# A minibinder at the substrate cleft of shikimate kinase

The target was shikimate kinase from Hyphomicrobiales, an enzyme that phosphorylates shikimate using ATP. The site comprised its glycine-rich phosphate-binding loop, a neighboring acidic patch and an arginine-rich lid.

Target sequence: MTATPHPDERRAGVQEDGAASAPASQAAAVRANLGSRSIVLVGMMGAGKTSVGRRLAQALELPFFDADAEIEARAGMTIPELFEKHGEPYFRAGEARVIASLLGQGPQVLATGGGAWMNPDTRARIAEAGLSVWLKADIDVLLRRVRKRNNRPLLASGDPEATLRALVETRYPVYALADLTILSRDAPHDHVVADLIEGLHAKLAPGAPLENLT

Starting binder, a three-helix design of 74 residues: MLDFEKMSEAELREYMREMRIYLLYYLKYNDDENADIAEFLVEFARDALTSPEFDRKIYIEAAKLYEAFLEELQ

All structures were computed rather than measured, so every effect on binding is a prediction. Edits refer to the binder, and each variant was compared with the parent sequence, the best design at that point.

## The acidic patch and the binder's central helix

Leu24Arg + Lys64Glu was predicted to make the binder more potent, and both edits were kept. On helix 1, Leu24 had made no steady contact, whereas arginine formed a salt bridge with target Glu72 in the acidic patch. On helix 3, Glu64 retained the packing against target Leu154 and added packing and a backbone hydrogen bond at Leu155. Either edit could have contributed.

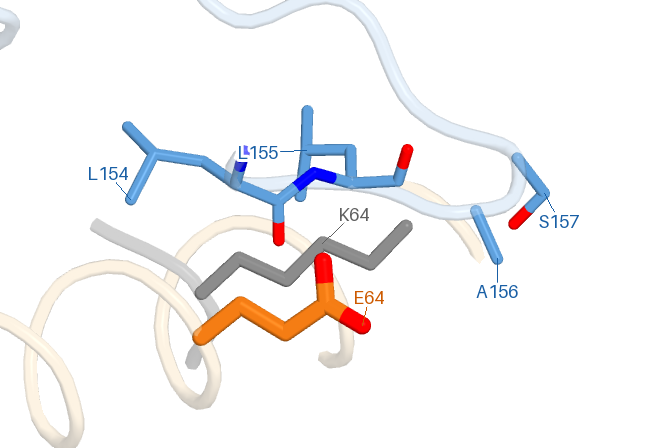
Lys64Glu beside target Leu154 to Ser157, with the old side chain gray, the new one orange and target residues blue. Each close-up shows one of several predicted models, with close polar atoms joined by dashes; the text goes by what most predictions agree on, which may be fewer bonds.

Predicted binding after Asp31Glu + Arg46Leu + Glu72Ala was weaker. Arg46, on the central helix 2, had paired with target Asp68 and Glu95, but leucine offered only nonpolar contact with Ile79 and Pro80. Binder loop residue 31 also lost its salt bridge to target Arg55, while Ala72 still lay against target Arg149. The lost charge pairs were a plausible cause.

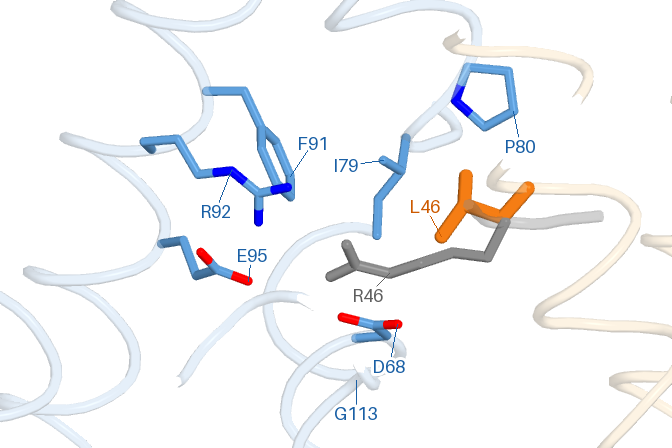
Arg46Leu among target Asp68, Ile79, Pro80 and Glu95.

The Arg17Leu + Phe44Glu + Ser51Leu change seemed to hurt modeled binding severely, and the binder could not be placed reliably. In the parent sequence, Arg17 had paired with target Glu84, Phe44 had rested on target Met45 and Thr163, and Ser51 had only grazed the target. Losing the salt bridge or putting a charge against methionine may have been costly.

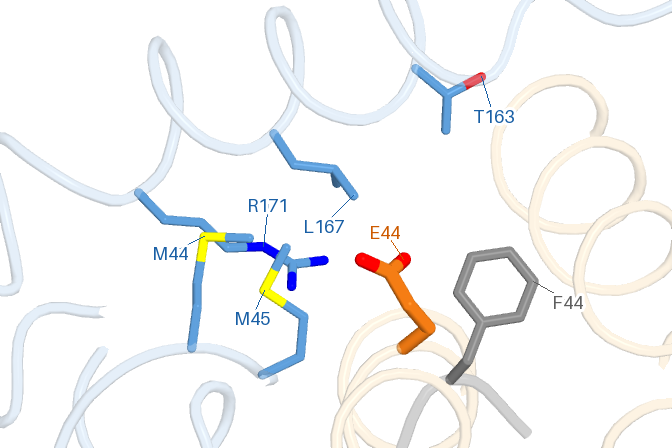
Phe44Glu near target Met45, Thr163 and Leu167.

In models of the complex, the Glu43Ile + Glu64Ile variant bound far less favorably than the parent sequence, again without a dependable binding geometry. Isoleucine could supply neither the salt bridge from Glu43, on helix 2, to target Lys49 nor the hydrogen bond from Glu64 to the target's lid backbone.

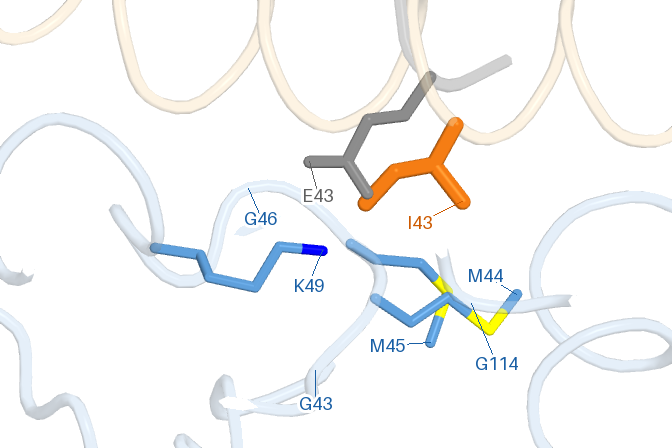
Glu43Ile near target Met45, Lys49 and Gly114.

Glu43Ser + Arg46Lys + Lys57Met was predicted to leave the binder far less potent. Ser43 still touched target Met45 but lost the Lys49 salt bridge, and Lys46 paired with target Asp68 but not Glu95. Binder position 57 made little contact with either side chain. The binder shifted, suggesting that the lost charge pairs had helped position helix 2.

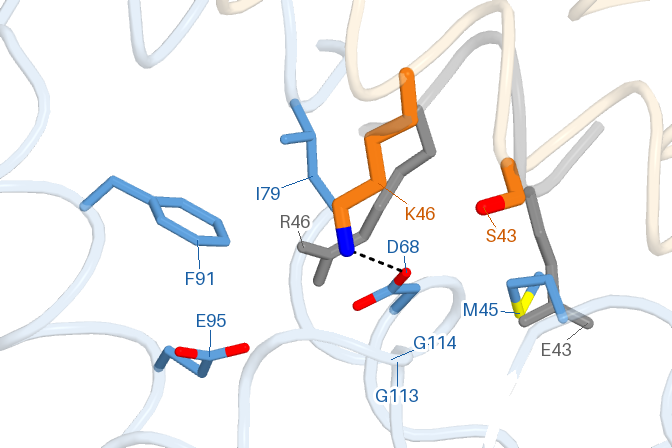
Arg46Lys + Glu43Ser with target Met45, Asp68, Ile79 and Glu95.

## The lid and the rims of the cleft

Computed binding after Arg13Tyr + Ile37Lys was stronger, and this variant became the parent sequence. Tyr13 gave a previously unengaged helix 1 position a hydrogen bond to target Glu84, although binder Arg17 lost its salt bridge there. On helix 2, Lys37 exchanged packing against target Arg149 for packing against Arg145 and a hydrogen bond to the Arg147 backbone. Reaching the backbone may explain how lysine suited so basic a region.

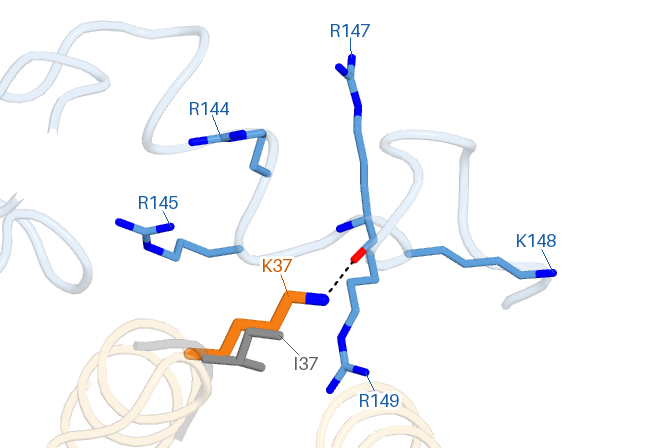
Ile37Lys beside target Arg145, Arg147 and Arg149.

The Arg20Tyr + Lys28Gln + Ser51Lys change appeared to help in the predictions, and all three edits were carried forward. On helix 1, Tyr20 replaced a salt bridge to target Glu72 with a hydrogen bond and packed against both Glu72 and Pro80. Binder Gln28 and Lys51 only brushed the target, making the aromatic ring the likeliest contributor, though it was not tested alone.

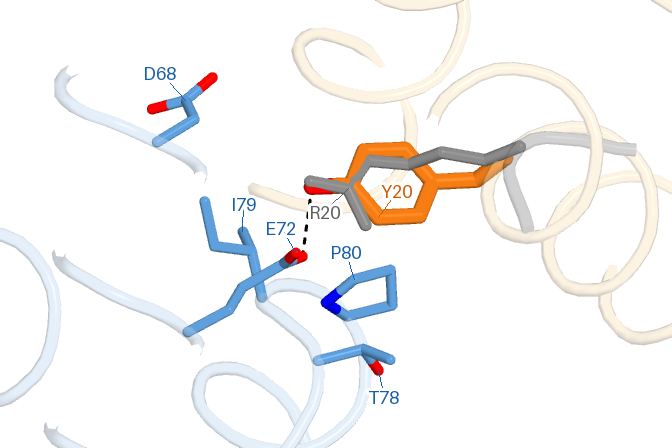
Arg20Tyr beside target Glu72 and Pro80.

The modeled Val42Lys + Ile58Lys variant bound less favorably than the parent sequence. Lys42, at a formerly unengaged helix 2 position, gained a salt bridge to target Asp68, but binder Arg24 lost one to target Asp66. On helix 3, Lys58 gave up most of isoleucine's packing against target Thr163. The new charge pair apparently did not offset these losses.

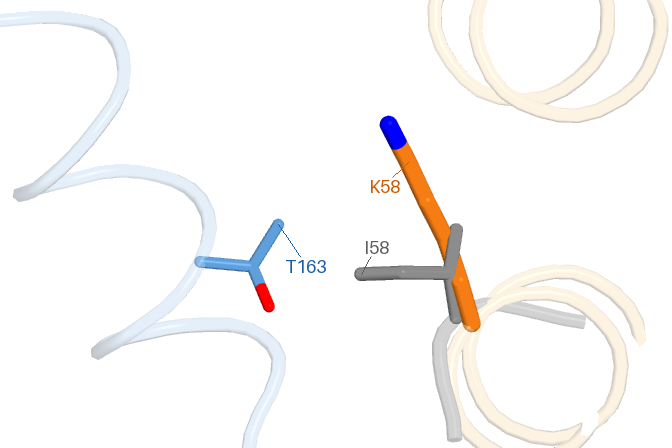
Ile58Lys next to target Thr163.

Leu27Glu + Phe40Glu was expected to render the binder much less potent. Phe40, on helix 2, had nestled among target Met45, Gly46, Arg145, Val146 and Leu164. Glutamate paired with target Arg145 but put a charge in a largely nonpolar pocket. Binder Glu27 gained a hydrogen bond to target Thr50 yet approached the like-charged Asp66. Either mismatch could have driven the accompanying shift of the binder.

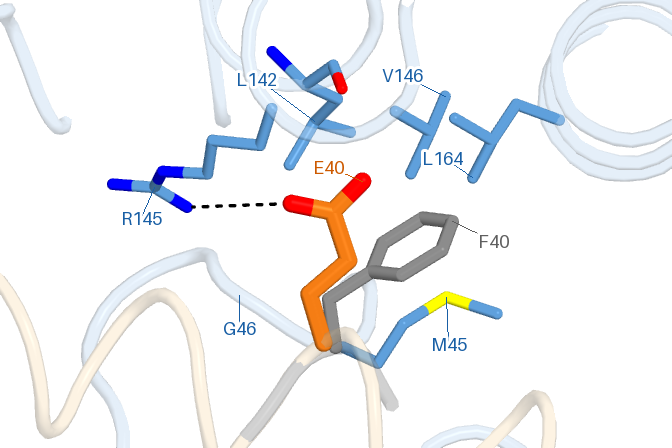
Phe40Glu among target Met45, Arg145, Val146 and Leu164.

Predicted binding after Ala35Ile + Phe44Tyr + Glu72Asp was about the same, and the parent sequence was retained. Binder position 35 stayed marginal, and Tyr44 preserved the aromatic packing against target Met45 and Thr163. The shorter Asp72 lost its hydrogen bonds with target Arg149, suggesting that those bonds at the end of helix 3 mattered little.

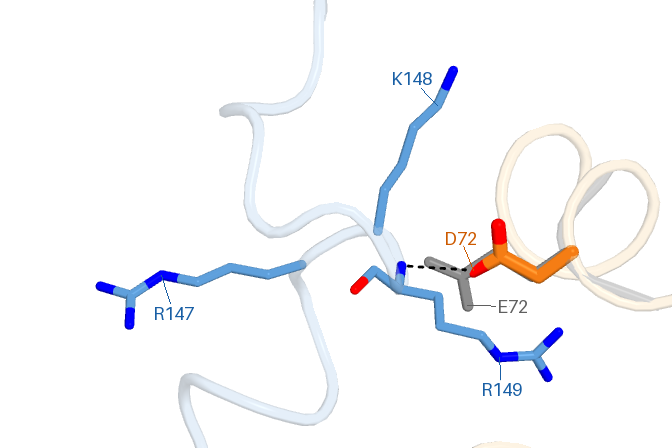
Binder Glu72Asp near target Arg147, Lys148 and Arg149.

## The phosphate-binding loop and its flanks

The Asn30Ser + Glu39Asp change seemed to impair computed binding. Glu39, on helix 2, had hydrogen-bonded to the target backbone from Gly46 through Thr50 and paired with Lys49, much as a phosphate would. Aspartate, one methylene shorter, scarcely reached target Thr50. Since binder Asn30 had only a glancing contact to lose, the shortened acid was the more probable cause.

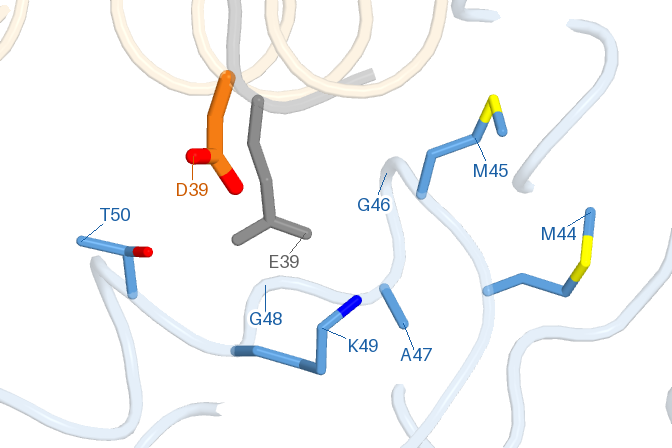
Glu39Asp beside target Met44 to Thr50.

In the modeled complex, the Gln28Glu + Glu64Ile variant bound about as favorably as the parent sequence and was not adopted. Binder position 28 remained peripheral, while Ile64 kept contact with target Ala156 but lost the hydrogen bonds to Ser157. This tolerance pointed to Glu43Ile as the damaging half of the earlier Glu43Ile + Glu64Ile pair, although the parent sequence had since changed.

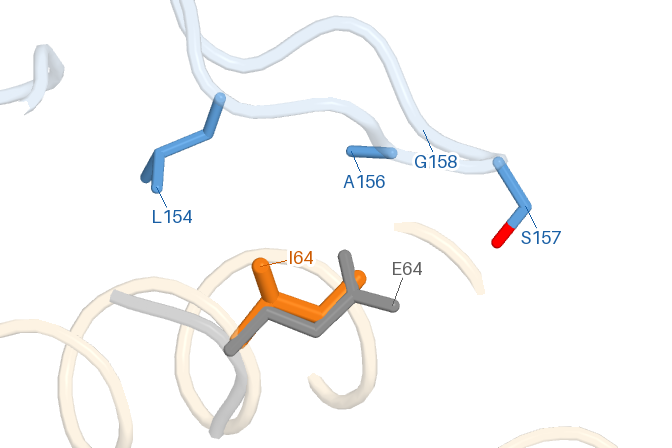
Glu64Ile near target Ala156 and Ser157.

Tyr20Arg + Phe44Met was predicted to lower the binder's potency. Arg20 regained the salt bridge to target Glu72 but lacked tyrosine's packing against Glu72 and Pro80. Binder Met44 hardly met target Met45 and no longer reached Thr163. Binder Glu39 also lost part of its hold on the phosphate-binding loop, so the rings may have helped seat the binder.

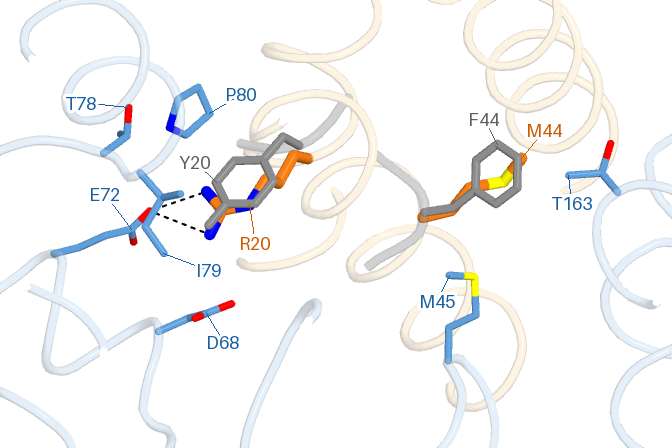
Tyr20Arg + Phe44Met with target Met45, Glu72, Pro80 and Thr163.

Modeled binding after Arg46Leu + Tyr59Leu + Glu72Asp was weaker. Leu46 again lay against target Ile79 and Pro80 without the salt bridges to Asp68 and Glu95. Binder position 59 had no steady contact before or after, and Glu72Asp had been tolerated earlier, leaving the loss of arginine as the best explanation.

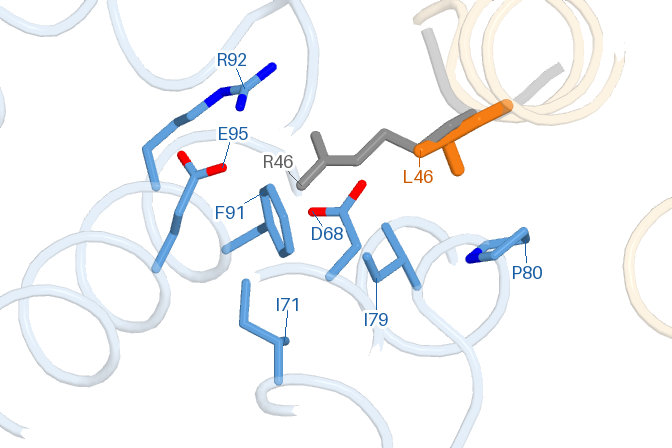
Arg46Leu with target Asp68, Ile79, Pro80, Phe91 and Glu95.

The Lys51Asn + Glu64Lys change seemed to make no real difference to predicted binding and was not kept. Binder loop residue 51 still only skimmed target Phe83. Lys64 touched target Gly158 in place of Ala156 and Ser157. That the original lysine could return suggested Leu24Arg had supplied the gain in the first variant.

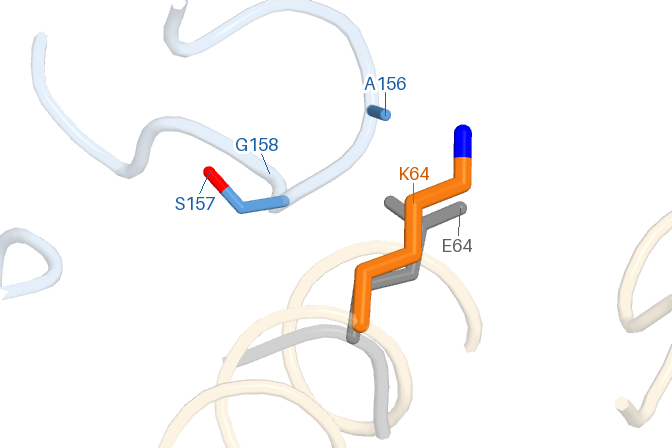
Glu64Lys near target Ala156, Ser157 and Gly158.

In the computed complex, the Ile60Val + Glu64Asp variant bound about as well as the parent sequence, which stayed in place. Val60, at a previously marginal helix 3 position, packed against target Leu155. Asp64 traded hydrogen bonds with target Ser157 for salt bridges to Lys148 and Arg152. The lid thus appeared to accept several arrangements without favoring one.

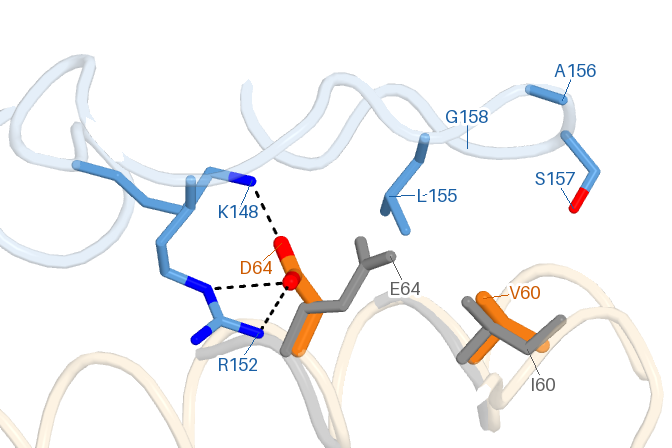
Glu64Asp + Ile60Val with target Lys148, Arg152, Leu155 and Ser157.

Arg17Gln + Tyr20Ile was predicted to reduce potency sharply. Gln17 exchanged a salt bridge to target Glu81 for a hydrogen bond to Thr78. Ile20 still touched target Pro80 but, lacking tyrosine's reach and hydroxyl, lost Glu72. Binder Arg24 also parted from target Asp66, consistent with helix 1 loosening from the acidic patch.

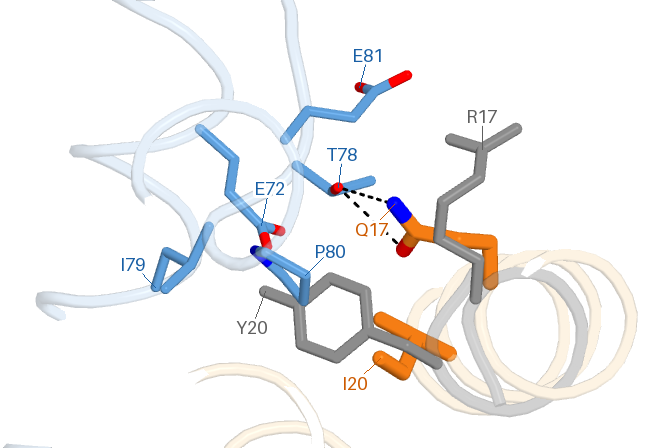
Tyr20Ile + Arg17Gln with target Glu72, Thr78, Pro80 and Glu81.

## The interface as a whole

The best design carried Arg13Tyr + Arg20Tyr + Leu24Arg + Lys28Gln + Ile37Lys + Ser51Lys + Lys64Glu. It was predicted to bind far better than the starting binder, with a confidently modeled interface.

Final sequence: MLDFEKMSEAELYEYMREMYIYLRYYLQYNDDENADKAEFLVEFARDALTKPEFDRKIYIEAAELYEAFLEELQ

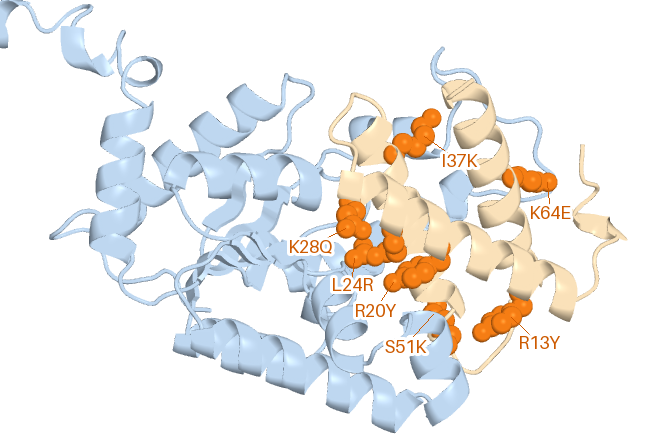
The final complex, with the target pale blue, the binder pale orange and side chains that differ from the start as orange spheres.

Because edits always came in groups, preferences at single positions remained inferences. On binder helix 2, the predictions favored glutamate at 39 to reach the phosphate-binding loop, glutamate at 43 to pair with target Lys49, aromatic rings at 40 and 44 against target Met45, and arginine at 46 to bridge target Asp68 and Glu95. On helix 1, they favored Arg17, Tyr20 and Arg24 facing the acidic patch. Binder Tyr13 and Lys37 were favored as a pair, and nonpolar packing seemed preferable at 58, whereas positions 28, 51 and 64 tolerated some variation.

The predictions argued against shortening or removing the central acids, replacing binder Arg46, giving up the aromatic rings, and placing charges at binder packing positions 40, 44 and 58. A new salt bridge did not appear to make up for lost packing there.